# Fitting a minibinder to a DUF2007 protein

Let's begin with an aspartate. It sits at the end of a loop, flanked by a valine and a leucine, a negative charge between two greasy neighbours. It belongs to our target, a DUF2007 domain-containing protein from an unclassified Massilia, and facing it is a 77-residue minibinder. Every structure here, like every gain, loss or lack of change, is computed rather than measured.

Here is the target: MTFLTSQQAYLAMFAFLEEEFKLTGSDEIGSLLGGMSLLANGDPVDLAVIEQWNLAVQVALTGEVDANFRILSADSEPSK

And here is the starting binder: SMVQLRRLLYHMKSLRRRLEERATTMAEAKAYERRFERSKGVAEELMREMGVTSEEHEEIVADFAIAVKRKKAEVGN

Predicted structure:
């Protein structure tokens, strides 16, 4: 089991989306990467994105994230 | 780099759309405005470092100014 800090997990998500952006050219993925960007000194481009990330980490720690595929499920809802 | 600038411009456009679609209070509108202004400042600094200008950046800034003014008028009543 790989153990990551919250910061390492953030960077892993960035790297994952970076590869997806290269493959698709999606404006929506580009937007996510832009908002997730950090300045050279580590400060965020958009603090609200960091706050959203920290909340997502808390949801994950409580075990409330359900990513399981359900055969009877319809489509996923669009992100906000 | 140009990749970084492009990503930042995408984010700024997304903030305008979210302001228009999701802000329902003055506090929310001002929060989107602050987020946009910070992103704009970063983009301008990056452009200065690269020695470039961007018509797309100018258009995005102008579009946001219109959107935030309209939103504030809508939620301020």
């Amino acid at each position: 089991m790989t153990f990551l800090t919250s910061q390492q997990a953030y960077l892993a998500m960035f790297a994952f989306l970076e590869e997806e952006f290269k493959l698709t050219g999606s404006d929506e993925i580009g937007s996510l990467l832009g908002g997730m960007s950090l300045l050279a000194n580590g400060d965020p481009v958009d603090l609200a994105v960091i706050e959203q990330w920290n909340l997502a980490v808390q949801v994950a720690l409580t075990g409330e994230v359900d990513a399981n595929f359900r055969i009877l499920s319809a489509d996923s809802e669009p992100s906000k | 780099s140009m990749v970084q600038l492009r990503r930042l411009l995408y984010h700024m456009k997304s903030l305008r759309r979210r302001l228009e679609e999701r802000a329902t209070t003055m506090a929310e509108a001002k929060a989107y405005e602050r987020r946009f202004e910070r992103s704009k400042g970063v983009a301008e600094e990056l452009m200065r470092e690269m020695g470039v200008t961007s018509e797309e950046h100018e258009e995005i800034v102008a579009d946001f100014a219109i959107a935030v003014k309209r939103k504030k008028a809508e939620v301020g009543n």

On the binder's first helix, Arg7 pairs with target Glu18, Tyr10 lies against the patch around target Phe21, and His11 hydrogen-bonds to our aspartate, Asp46. On the second helix, Arg35 also reaches Asp46, while Arg38 and Val42 meet the target loop leading up to it. Each variant makes substitutions in the binder and is compared with the best design so far.

## Around the aspartate

We start with p.His11Ala, which is a poorer predicted binder. The histidine rests on target Gly34 and Gly35 while bonding to Asp46. A methyl group can neither cover that surface nor make that bond, which may be why the model finds no convincing placement.

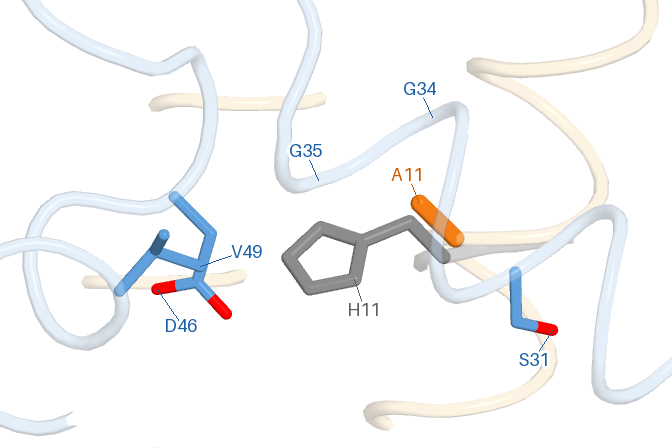
Here is p.His11Ala near target Gly34, Gly35 and Asp46, with the old side chain gray, the new one orange and target residues blue. Here and below, any dashes link polar atoms that lie close in one sampled model; a bond that most other predictions lack is treated as absent in the text.

Next comes p.Arg38Leu, and predicted affinity decreases. The arginine hydrogen-bonds to the backbone of target Pro44 and Val45. Leucine has no side-chain donor to offer those carbonyls, a plausible reason why the docking becomes uncertain.

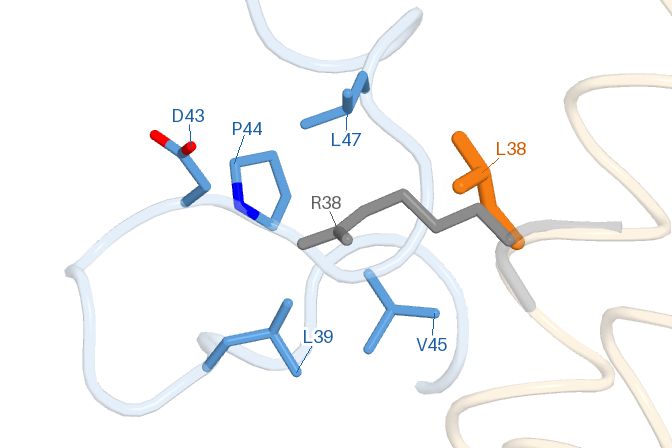
We see p.Arg38Leu beside target Pro44, Val45 and Leu47.

## The target helices and the neighbouring loop

Now take p.Arg7Lys/p.His11Arg/p.Met47Leu, which is predicted to bind better. Lys7 keeps the salt bridge to target Glu18 and touches Phe21 as well as Leu33. Arg11 forms a salt bridge with target Asp46 and a hydrogen bond to the backbone of Ser31. Binder position 47 makes no lasting contact either way, and Tyr10 loses its hydrogen bond to target Asp27. The new charge pair is a tempting explanation, but the substitutions arrive together. We carry all three forward.

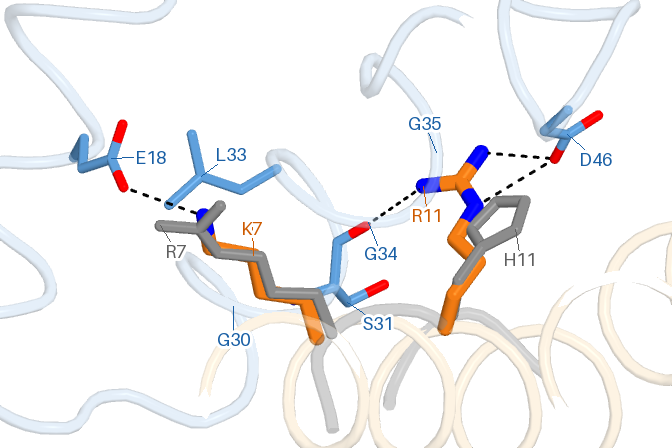
This view shows p.His11Arg and p.Arg7Lys with target Glu18, Ser31, Leu33 and Asp46.

With p.Lys7Asn/p.Tyr10Ile/p.Ser14Arg, the design is far less likely to bind, by the model. No reliable complex emerges, so we reason from what is removed: the charge facing target Glu18, and the ring lying across Phe21, Asp27, Gly30 and Ser31. A long arginine also replaces a serine that only grazes the target. Any of these could contribute.

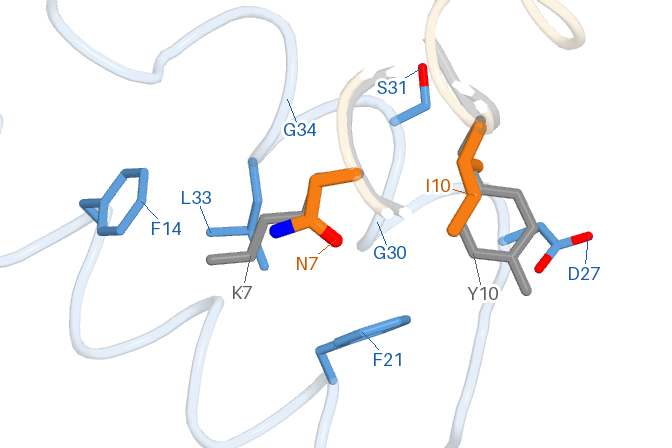
Here p.Lys7Asn and p.Tyr10Ile appear with target Phe21, Asp27 and Leu33.

Over at the loop, p.Val42Ile is expected to hurt. Both side chains rest against target Leu39 and Val45, so the extra carbon finds no new partner. Elsewhere, binder Arg22 loses touch with target Lys80, but the contacts don't clearly explain this result.

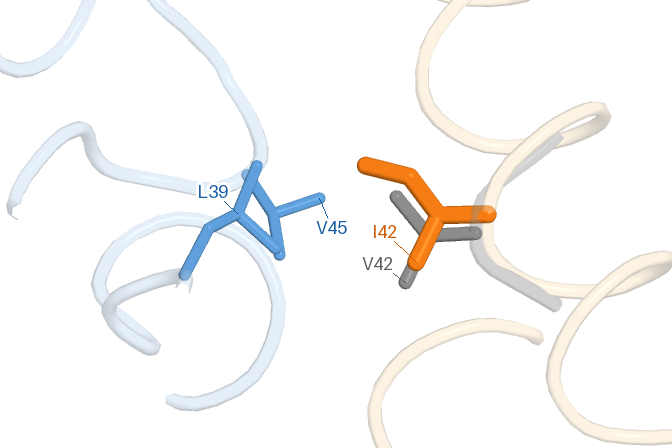
Target Leu39 and Val45 are drawn beside p.Val42Ile.

## The Val45 to Ala48 stretch

The variant p.Arg17His/p.Ala23Gln/p.Arg35Phe is a far poorer predicted binder. It removes two salt bridges, from binder Arg17 to target Glu28 and from binder Arg35 to target Asp46, and the model cannot settle on a pose. Ala23, in a binder loop, has no steady contact to lose. The missing charges are the natural suspects, though we cannot divide the blame.

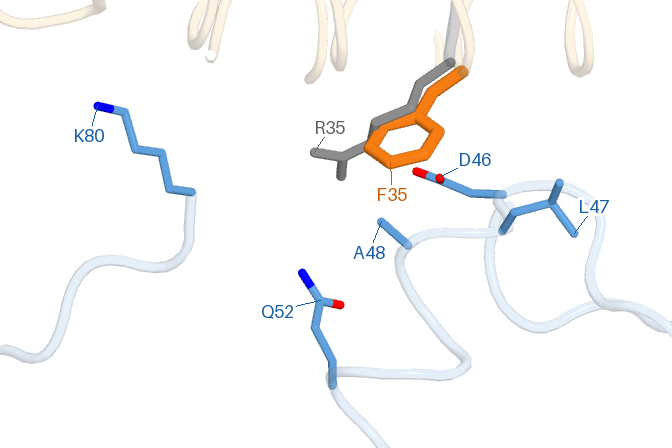
The variant is laid onto the earlier design's pose, showing p.Arg35Phe near target Asp46 and Ala48.

On its own, p.Arg35His is predicted to bind far worse. Arginine lies along target Asp46 and Ala48 and pairs with the carboxylate; with histidine, there is no trustworthy placement. Histidine is shorter and mostly neutral, so polarity without reach or charge appears insufficient.

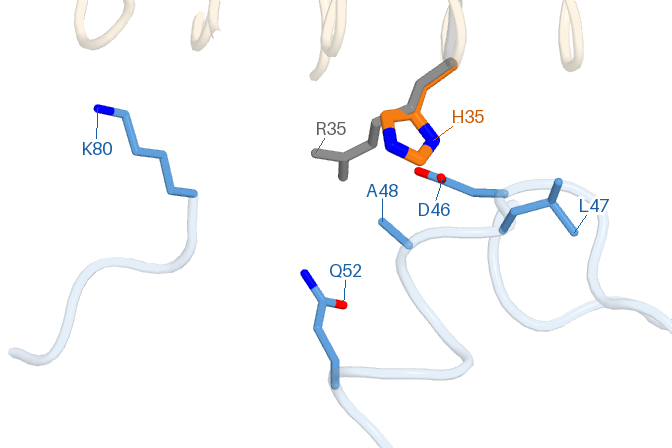
Overlaid on the earlier design's pose, p.Arg35His appears with target Asp46, Ala48 and Gln52.

One helical turn along, we try p.Ser39Val, and predicted affinity increases greatly. Serine only brushes target Val45, whereas valine packs against it. Exchanging a small polar side chain for a nonpolar one probably buries that hydrophobic surface more fully. Binder Arg22 again loses target Lys80, so that contact seems dispensable. Val39 joins the best design so far.

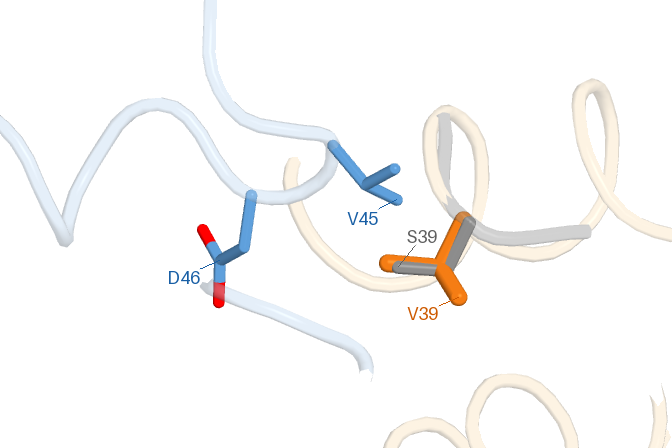
We see p.Ser39Val beside target Val45 and Asp46.

## Two approaches to Asp46

Back on the first helix, p.Arg11Gln gives a much poorer predicted binder. Glutamine still touches target Ser31 and Gly35, and it hydrogen-bonds to both Ser31 and Asp46. What disappears is the salt bridge and the packing against Asp46. The inference is that a neutral hydrogen bond does not replace a long, charged side chain here.

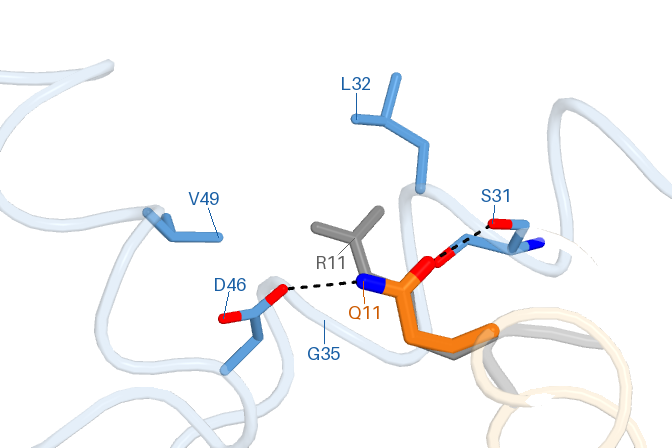
Here is p.Arg11Gln with target Ser31, Gly35 and Asp46.

The combination p.Arg11Gln/p.Arg18Thr/p.Arg35His is far less likely to bind, by the model. Target Asp46 loses both of its charged partners, and the complex becomes ill-defined. Two of these substitutions are already costly alone, so we learn little about binder Arg18, which only skims target Ser31.

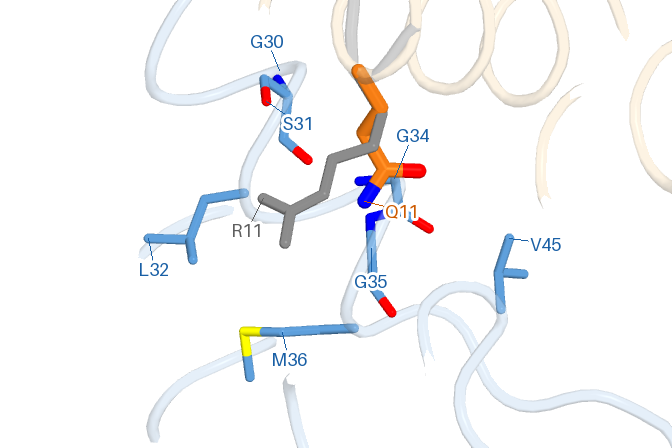
With the variant laid onto the earlier design's pose, p.Arg11Gln appears near target Ser31, Gly35 and Val45.

What about p.Arg35Met? Predicted affinity decreases sharply. Methionine is long and flexible, and could in principle follow arginine's path along target Asp46 and Ala48, yet no dependable pose results. Taken with the histidine result, this suggests that the position needs arginine's charged tip.

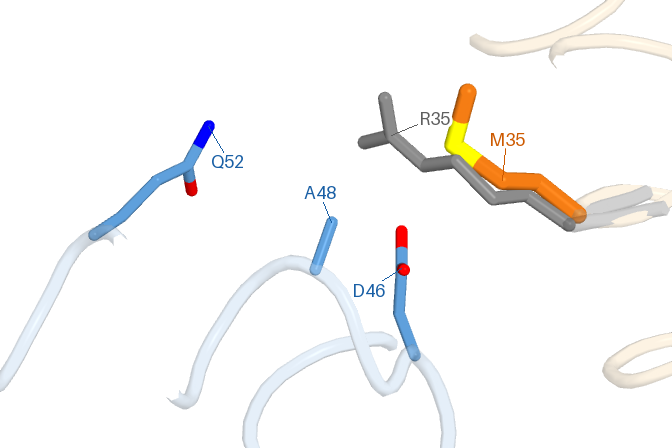
This view places p.Arg35Met beside target Asp46, Ala48 and Gln52.

## The Phe21 patch and the loop backbone

Now p.Lys7Gln/p.Tyr10Lys/p.Arg38Ala, which is predicted to bind far worse. Gln7 stays against target Phe21 and Leu33 but gives up the salt bridge to Glu18. Lys10 keeps the tyrosine's neighbours and gains a salt bridge to target Asp27. Ala38 loses the hydrogen bonds to the target loop and the contact with target Leu47. One new charge pair apparently cannot cover the combined losses.

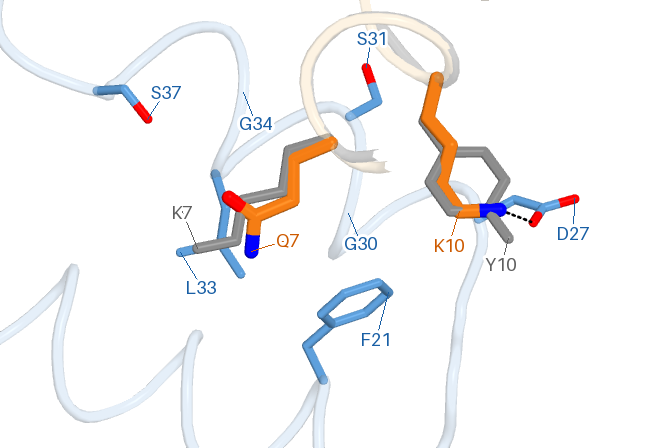
We see p.Tyr10Lys and p.Lys7Gln with target Phe21, Asp27 and Leu33.

The variant p.Ser14Glu/p.Arg38Leu/p.Val42Thr is expected to hurt badly. Leu38 still touches target Leu47 but has no bonds to the loop backbone, Thr42 lets go of target Leu39, and Glu14 remains peripheral. Binder Arg11 and Arg17 also lose interactions, and new contacts with target Lys80 do not rescue the design. This fits the earlier leucine result, although all three substitutions may share the cost.

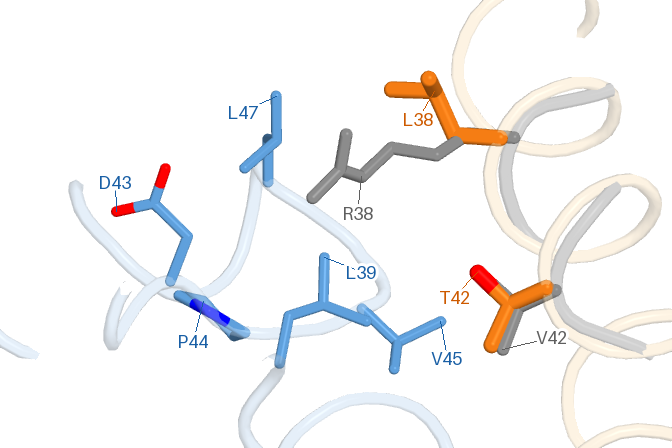
Here p.Arg38Leu and p.Val42Thr appear with target Leu39, Pro44, Val45 and Leu47.

Next is p.Tyr10Leu, a better predicted binder. Leucine meets the same four target residues as tyrosine: Phe21, Asp27, Gly30 and Ser31. The contacts alone therefore don't explain the gain. Perhaps a compact hydrophobic group fits more comfortably, given that the tyrosine is no longer hydrogen-bonding to Asp27. We keep Leu10.

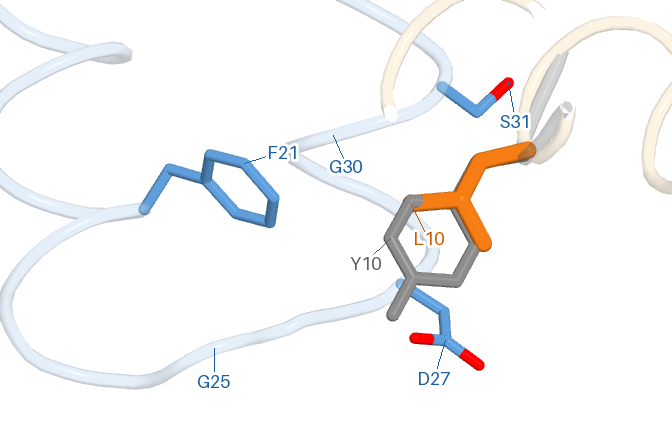
Target Phe21, Asp27, Gly30 and Ser31 are drawn around p.Tyr10Leu.

With p.Gln4Glu/p.Leu8Asn/p.Leu10Met, predicted affinity decreases steeply. Met10 retains the leucine's partners, and binder position 4 still only grazes target Ser37. The clearest local change is at position 8, where polar asparagine gives up most of leucine's contact with target Val45. Binder Arg17 also loses target Glu28, and binder Val42 loses target Leu39. Poorer coverage of the loop is a plausible cause, but nothing is isolated.

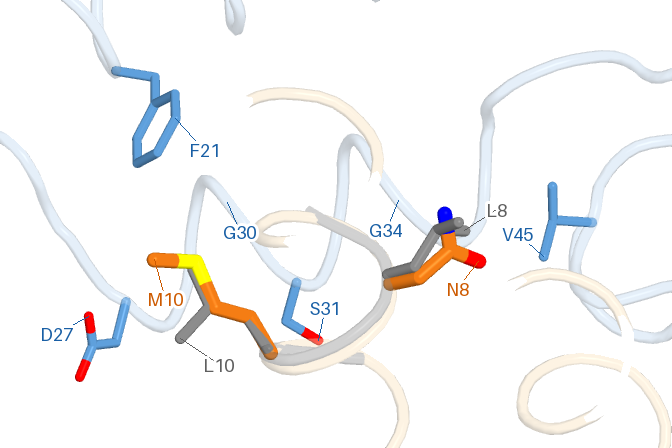
This view shows p.Leu10Met and p.Leu8Asn with target Phe21, Asp27 and Val45.

## Along the Pro44 to Asp46 segment

The single substitution p.Arg38Val is predicted to bind much worse. Valine hardly reaches target Val45, and both the backbone hydrogen bonds and the contact with target Leu47 vanish. Leucine, alanine and valine all point the same way: despite its greasy neighbours, this position seems to need a long hydrogen-bond donor.

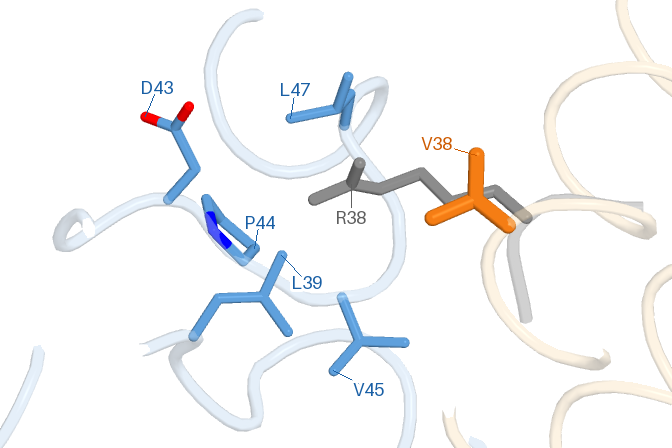
Here is p.Arg38Val beside target Pro44, Val45 and Leu47.

Consider p.Arg6Tyr/p.Arg35Phe/p.Val39Ile, which is far less likely to bind, by the model. It removes salt bridges to target Asp27 and Asp46 while enlarging the side chain against target Val45, and no credible complex results. Losing Arg35 may be enough to account for that, so we cannot judge the other two substitutions separately.

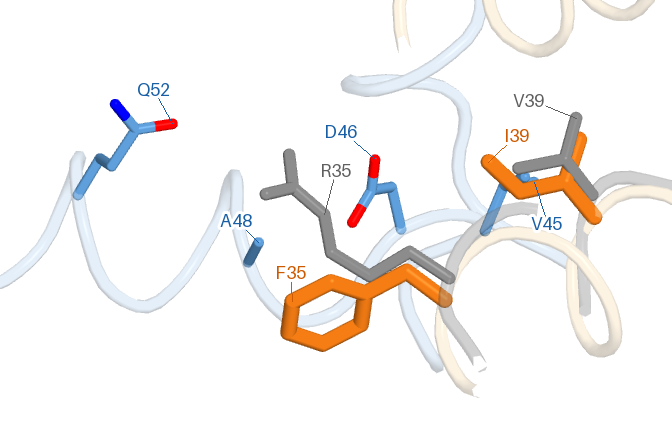
We see p.Arg35Phe and p.Val39Ile with target Val45, Asp46 and Ala48.

## The whole interface

The best design overall carries p.Arg7Lys/p.Tyr10Leu/p.His11Arg/p.Ser39Val/p.Met47Leu. It is predicted to bind far better than the starting design, and its interface is modelled with confidence.

Here is its sequence: SMVQLRKLLLRMKSLRRRLEERATTMAEAKAYERRFERVKGVAEELLREMGVTSEEHEEIVADFAIAVKRKKAEVGN

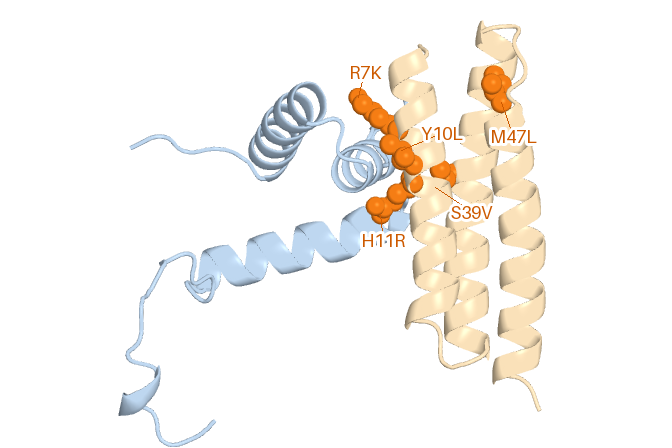
The whole final complex shows the target in pale blue and the binder in pale orange, with side chains that differ from the start as orange spheres.

So what does this target want? The predictions favor arginines at binder positions 11 and 35, converging on target Asp46, and another at 38, bonding to the backbone of target Pro44 and Val45. Around that core, binder Arg6, Lys7 and Arg17 pair with target Asp27, Glu18 and Glu28 respectively, although none is tested alone.

They also favor modestly sized hydrophobic side chains: leucine at binder position 10 against the Phe21 patch, and valines at 39 and 42 which, along with binder Leu8, cover target Val45. They argue against enlarging Val42 to isoleucine or leaving serine at 39. Above all, they argue against trading any of the three central arginines for a neutral side chain, even one that keeps some of the same contacts.